An AIG2-like family protein from bacteria poses a problem of mixed chemistry. The site in question combines small and branched nonpolar side chains and two tyrosines with serines, threonines and several acidic residues, so a binder has to cover the greasy parts without stranding polar groups away from water. The candidate is a helical minibinder of 83 residues. Every structure here is predicted, and every verdict on binding is inferred from those models, not measured.

Target sequence: MEKLFSYGTLQLDSVQIATFSRLLKGSKDHLKAHKLDDLQITDPYVIEVSGKAIHQILMPTGNDSDIVEGTVFELTYEELLQADAYEVGDYQRIQVQLASGTKAWVYAHRSVAKETMTSSLTNCVIPA

Starting binder: QKEILFRALREFKASSYGNLEEFFEKGAEYFSRYSDELARIAEPFLARYRLAAALQGGSLSDEIERAFVINFRRTMYKWIRNQ

Structure prediction before any mutation:
Amino acid sequence: MEKLFSYGTLQLDSVQIATFSRLLKGSKDHLKAHKLDDLQITDPYVIEVSGKAIHQILMPTGNDSDIVEGTVFELTYEELLQADAYEVGDYQRIQVQLASGTKAWVYAHRSVAKETMTSSLTNCVIPA
Amino acid sequence: QKEILFRALREFKASSYGNLEEFFEKGAEYFSRYSDELARIAEPFLARYRLAAALQGGSLSDEIERAFVINFRRTMYKWIRNQ
């Protein structure tokens, strides 16, 4: 079983049923030393499909008073691959430690994910 | 070439079919005119839709049906963009 921390629309029952054909088991959690920042989307098709020109991205801050609220879900590896297909744009999964101590996947923008993944692999230290 | 595929995706509208089952049923055939890979990516959505409907008592709420259309369009868009 994998764990996925979501701060976005994967938390919605309708999205889970459409993506996984079931509701996932989840519990509330939060990610420290991060904030949600706005990303201006310039691709006209992404704007059309999403209905928004401004999307949120997860940004590390290094300040433990910055938190991102969300839900950690238990899912299979196959379901994790379905979640990958759901996430639009230049996002990829990275491993984080949540405030509860739980290790989970989270989707981050490719540029941010690249930095975080490199740091985690190099030091074997859980960010924040 | 990407512009042709994006236009094809935009023009493949759920509103052009009698219901969402028909929309997914026609998807693989529609996209096979443009790309065998797009057709293969579209193909599993009919089975996913039918499974979800069966598990929800034979029909899906409007909210869930909108989520299916969004999931489909995001998946197809993501593939086209990466070409």

Each step mutates the working design, meaning the best binder so far, and mutations carry forward only if the calculation favors them.

We begin with E63N/R74Y, both on the binder's fourth helix. E63 rests against target S14, while R74 lies across target V49, Y86 and V88 and hydrogen-bonds to Y86. The calculation disfavors the pair and finds no reliable placement for the binder. A rigid ring probably cannot mimic arginine's long, flexible reach, though the change at 63 may also contribute.

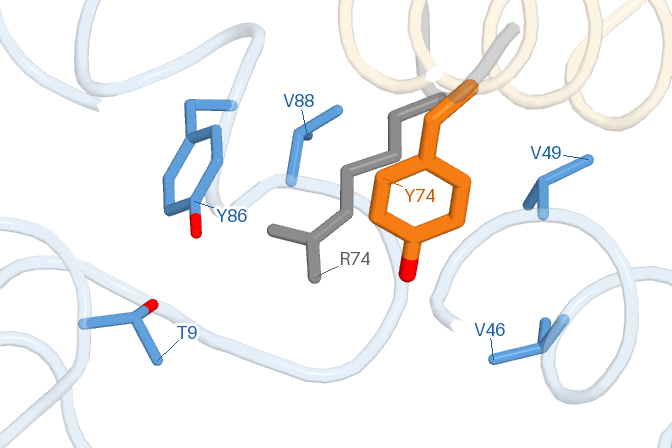
R74Y, with the old side chain in gray, the new one in orange, and target residues including V49, Y86 and V88 in blue. Dashes in these pictures mark polar contacts in a single prediction; the text counts only contacts that most of the models share.

In L9K/Y77F, the first-helix leucine only grazes target Y45, whereas Y77, on the fourth helix, sits against target Y45, V46 and V88 and hydrogen-bonds to D43. This variant is strongly disfavored, and its pose is uncertain. Losing the hydroxyl that pairs with the aspartate is a plausible cause, but it cannot be separated from the new charge at 9.

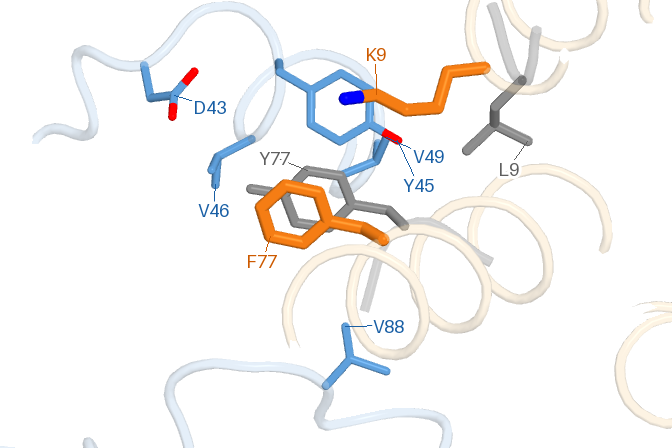
Y77F and L9K beside target D43, Y45, V46 and V88.

R10V/L51S replaces a first-helix arginine that lies against target Y45 and forms a salt bridge with E48, along with a third-helix leucine touching target S21. The calculation is essentially indifferent. V10 still meets Y45 and E48 without the charge pair, S51 has no lasting contact, and binder N71 loses its hydrogen bond to the backbone of target A18. Apparently neither the salt bridge nor the leucine is essential.

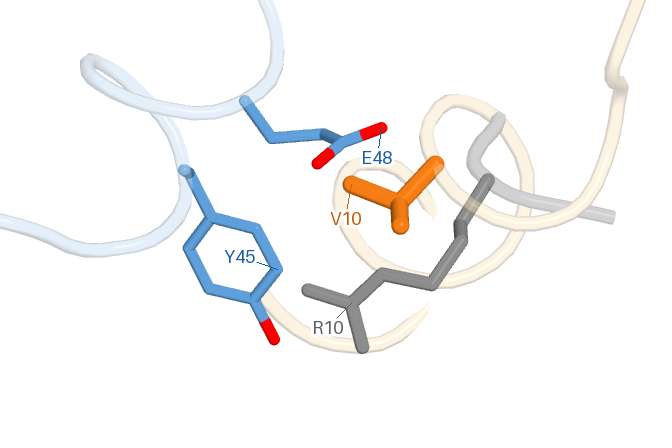
R10V next to target Y45 and E48.

Next comes P44M/T75S. P44, in the third helix, has no consistent contact with the target, and T75, in the fourth, just brushes target A85. The calculation strongly disfavors the result and cannot place it with confidence. Such slight contacts do not explain so large an effect.

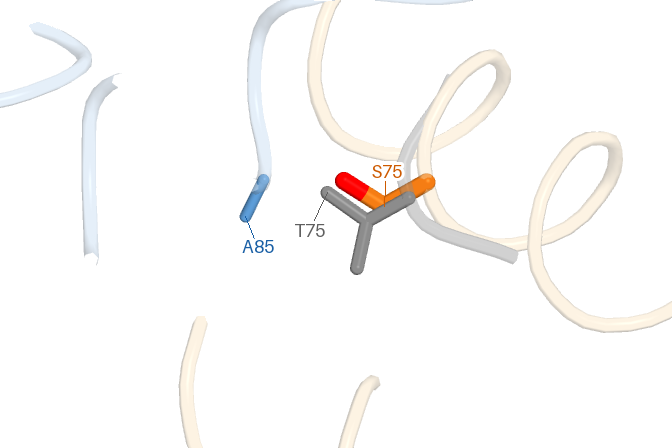
T75S near target A85, with the variant laid onto the working design's pose.

With R10K/A67M, the arginine paired with target E48 becomes lysine, and a fourth-helix alanine against target S14 grows longer. The variant is neither favored nor disfavored, so the working design stays put. M67 reaches target V15 as well as S14, and binder A52 meets target S21, but K10 hardly reaches E48. The gains and losses may cancel, or may all matter little.

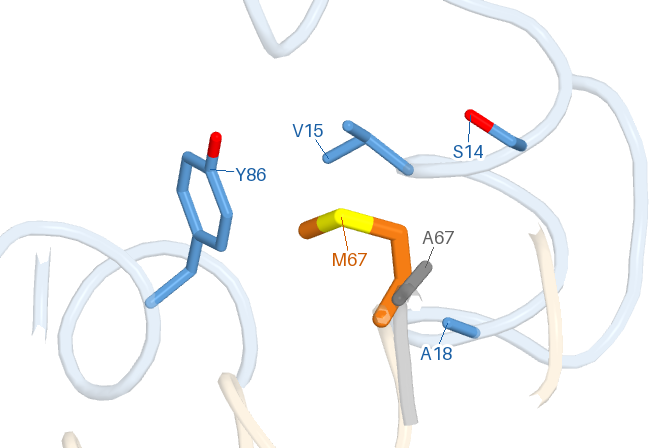
A67M among target S14, V15, A18 and Y86.

F68L/N71R alters the middle of the fourth helix. F68 covers target A18, while N71 hydrogen-bonds to that residue's backbone and to target T19, and leans on target Y86. The pair is heavily disfavored, with no dependable pose. Arginine may be too large for the space at 71, and leucine may cover A18 less well than a ring does.

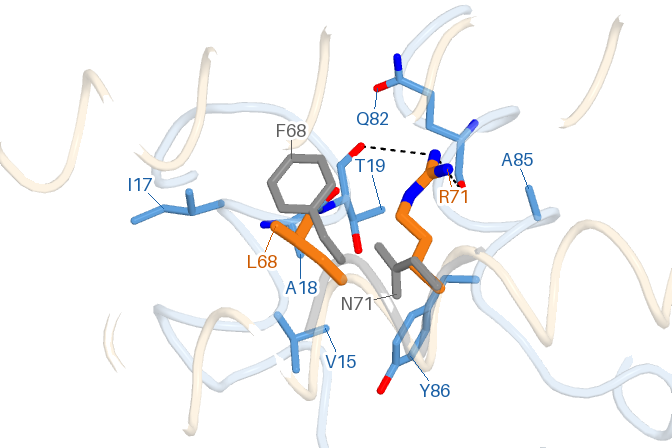
N71R and F68L facing target I17, A18, T19 and Y86.

L9F/K78L changes the leucine that skims target Y45 and a fourth-helix lysine that hydrogen-bonds to the backbone of target D84 and E87. The calculation disfavors it and leaves the binder's placement unresolved. Leucine's side chain has nothing to donate to backbone carbonyls, which is a likely cost, although extra bulk at 9 could also matter.

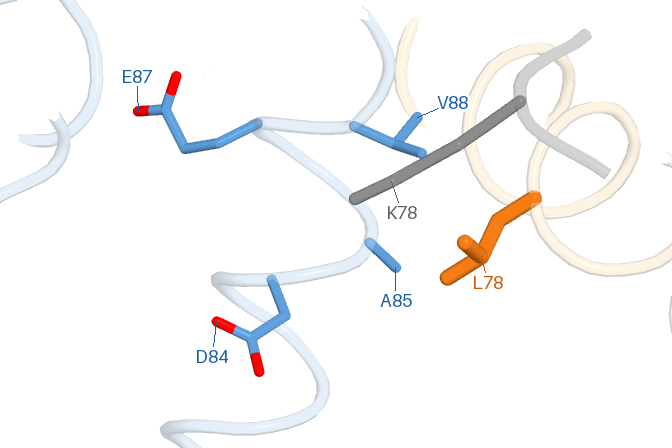
K78L alongside target D84, A85, E87 and V88.

In L55Y/E63D, a third-helix leucine at the edge of target S21 becomes aromatic, and the glutamate against target S14 loses one methylene. This step is disfavored by a wide margin. No trustworthy pose emerges, and the old contacts give little clue as to which mutation is responsible.

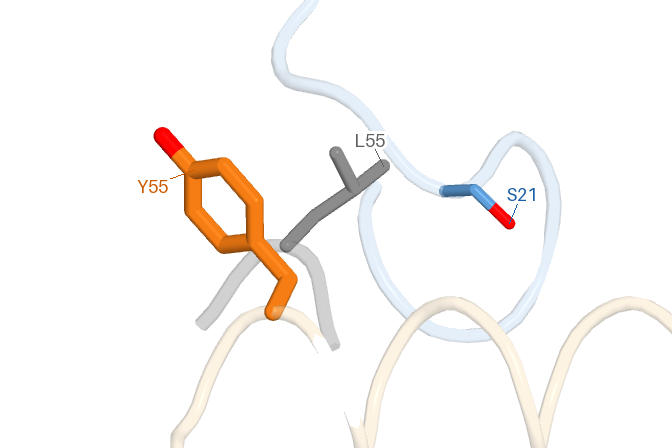
L55Y near target S21, with the variant superimposed on the working design's pose.

E63L/R81A makes that same neighbor of target S14 nonpolar and truncates R81, which forms a salt bridge with target D90 from the end of the fourth helix. The variant is disfavored, and its position on the target is unclear. Alanine cannot pair with an aspartate, so the missing charge is a reasonable suspect, as is the loss of glutamate at 63.

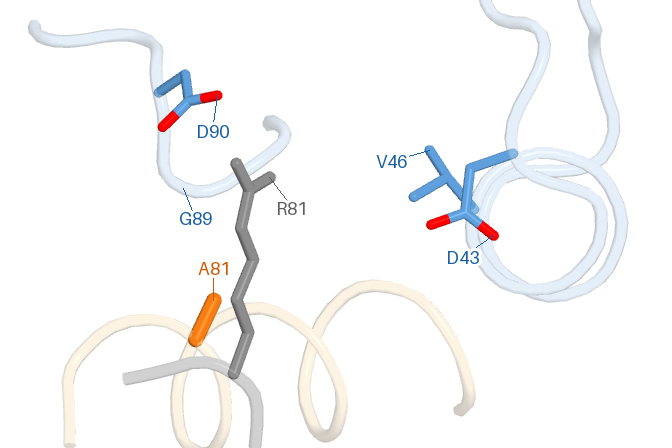
R81A with target D43, V46, G89 and D90.

A67Y/Y77P enlarges the alanine beside target S14 and replaces the tyrosine that bonds to target D43 and rests on Y45, V46 and V88. The calculation sharply disfavors it and yields no credible pose. Proline gives up both ring and hydroxyl and probably distorts the helix, while tyrosine may crowd a position where flexible methionine fits.

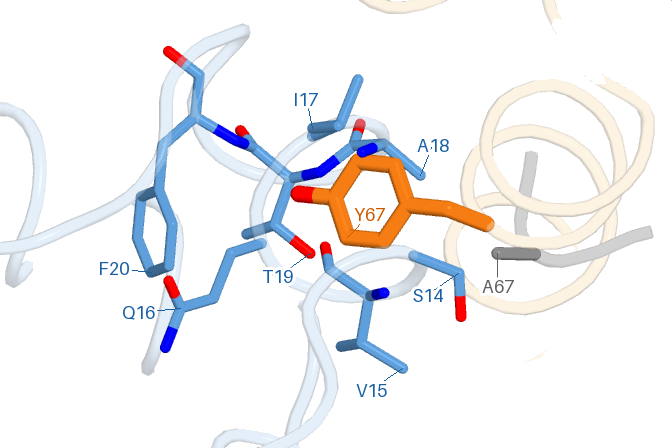
A67Y near target S14, V15 and A18, with the variant overlaid on the working design's pose.

R10D/Q56S reverses the charge facing target Y45 and E48 and shortens a third-helix glutamine lying on target I17. The calculation disfavors the combination and settles on no convincing pose. Since valine is tolerated at 10, repulsion from E48 seems likelier than simple loss of the salt bridge; serine may also leave I17 uncovered.

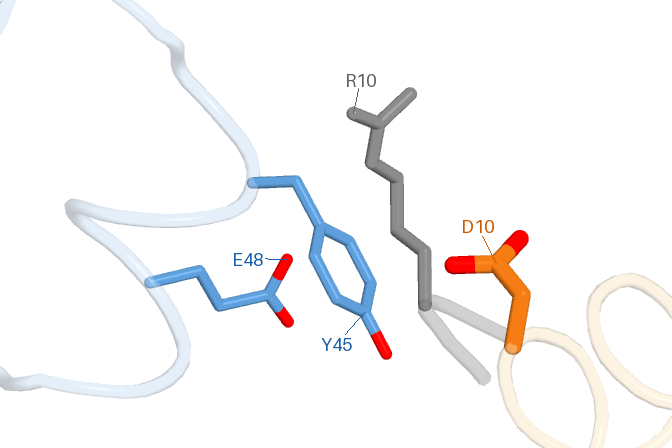
R10D opposite target Y45 and E48.

L55F/R81N revisits the leucine bordering target S21 and the arginine paired with target D90. It is disfavored. F55 still makes only glancing contact, N81 has no stable partner, and binder N71 loses its bond to the backbone of target A18. Both replacements of R81 are consistent with a need for a long, positive side chain, though neither is tested alone.

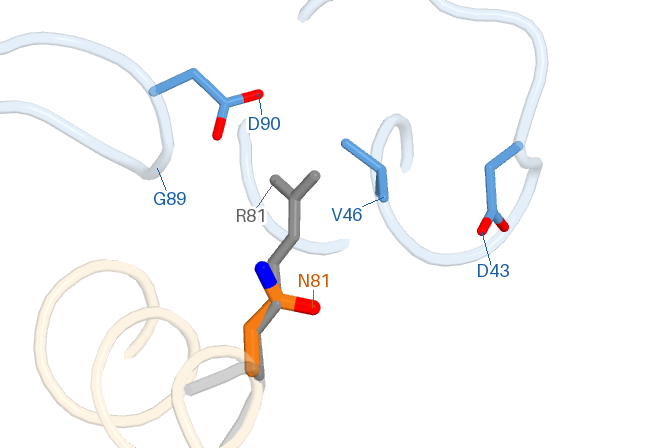
R81N near target D43, V46, G89 and D90.

P44M/N71A changes the proline that stays clear of the target and trims the asparagine that bonds to target A18 and T19 and leans on Y86. The calculation favors this pair, and it becomes the working design. M44 finds no regular partner, and A71 sits against A18. Binder R48 now lies on target T19 and hydrogen-bonds to the backbones of both A18 and T19. Meanwhile binder R10 leaves target Y45, Q56 slips back from target I17, and R74 loses its bond to target Y86. Alanine plausibly makes room for R48 to take over the polar role, but removing a helical proline could help too. Since P44M also appears in a strongly disfavored pair, its partner mutation evidently matters.

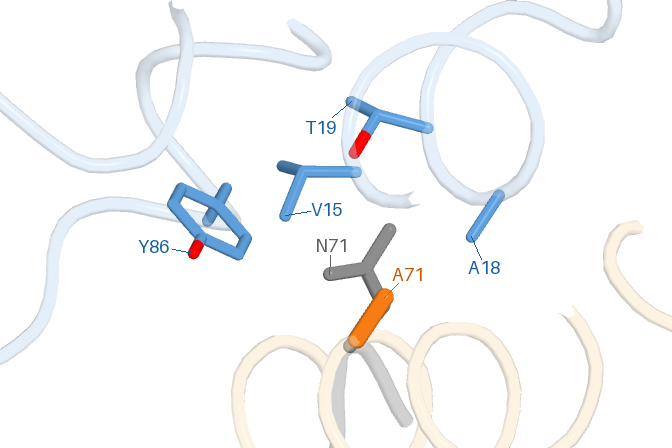
N71A among target V15, A18, T19 and Y86.

On that background, R10K/A71T replaces the arginine bridged to target E48 and the new alanine against target A18. The result is disfavored. K10 touches E48 without a salt bridge, T71 meets target Y86 instead of A18, and binder R48 no longer rests on target S21. Lysine at 10 was part of a neutral step, so suspicion falls on threonine, whose branched side chain may crowd this spot and suits a helix less well.

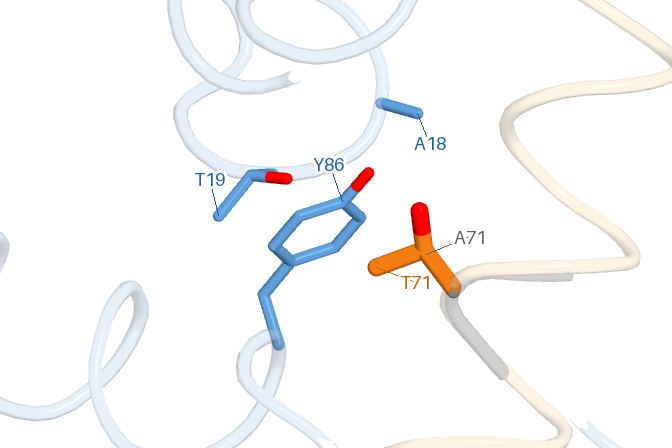
A71T beside target A18, T19 and Y86.

L51K/Q56Y changes two third-helix residues, the leucine on target S21 and the glutamine that now scarcely reaches target I17. This step is favored, and both mutations join the working design. K51 keeps the contact with S21, and Y56 lies against I17. Binder R74 regains its hydrogen bond to target Y86, K78 takes over from T75 against target A85, and R48 loses its packing against S21. A broad ring over an isoleucine is an appealing explanation, although lysine may also suit the polar surroundings of S21.

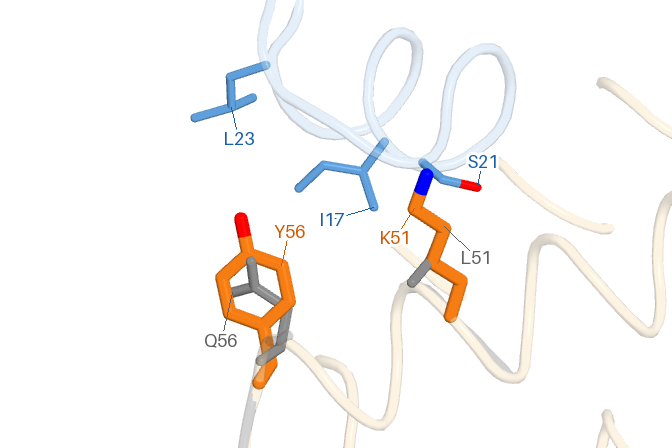
Q56Y and L51K facing target I17, S21 and L23.

L5Q/L55Y replaces a first-helix leucine with no persistent target contact and the leucine that skirts target S21. The calculation disfavors the change. Neither new side chain engages the target steadily, though binder R10 gains packing against target E48. The contacts do not account for the loss, but every variant with a ring at 55 has been disfavored, hinting that bulk fits poorly there.

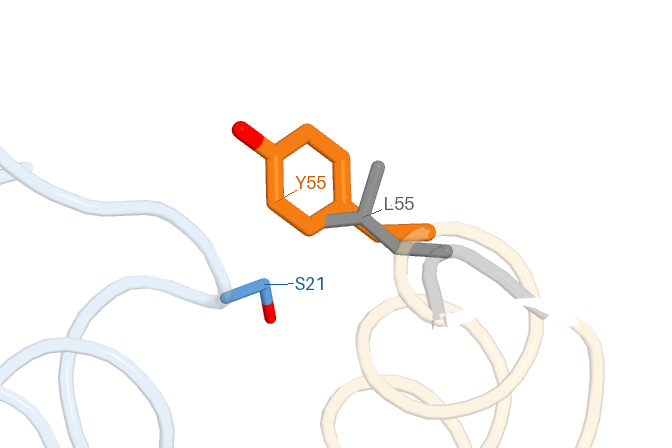
L55Y next to target S21.

The best design overall carries P44M/L51K/Q56Y/N71A. The calculation strongly favors it over the start, and its interface is predicted with confidence.

Final binder: QKEILFRALREFKASSYGNLEEFFEKGAEYFSRYSDELARIAEMFLARYRKAAALYGGSLSDEIERAFVIAFRRTMYKWIRNQ

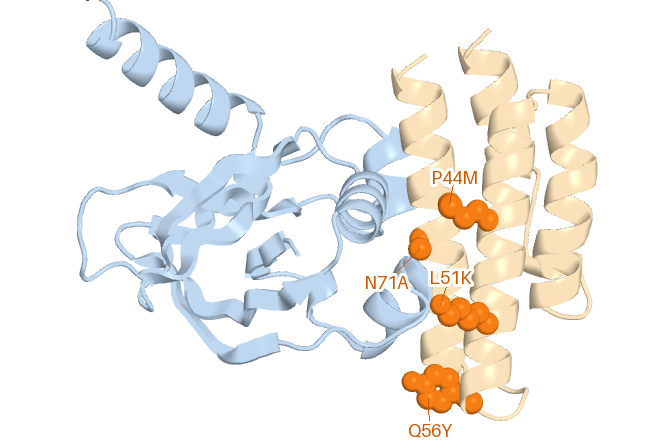
The final complex, with the target in pale blue, the binder in pale orange, and the side chains that differ from the start as orange spheres.

Against this target, the predictions favor a fourth helix that combines packing with polar tips: R74 across target V49, Y86 and V88, Y77 on target Y45 and V46 with its hydroxyl bonded to D43, K78 donating to the backbone of target D84 and E87, and R81 paired with target D90. Earlier in that helix, binder E63, I64, A67 and F68 cover target S14, I17 and A18. Position 71 does best as alanine, with binder R48 supplying the hydrogen bonds to target A18 and T19. Tyrosine at 56, over target I17, is favored together with lysine at 51. Position 10 is more forgiving, provided it does not face target E48 with an acid.

Because mutations always come in pairs here, the warnings are inferences too. The predictions argue against arginine or threonine at 71, rings at 55, proline at 77, replacing E63, and stripping the charge or hydroxyl from 74, 77, 78 or 81.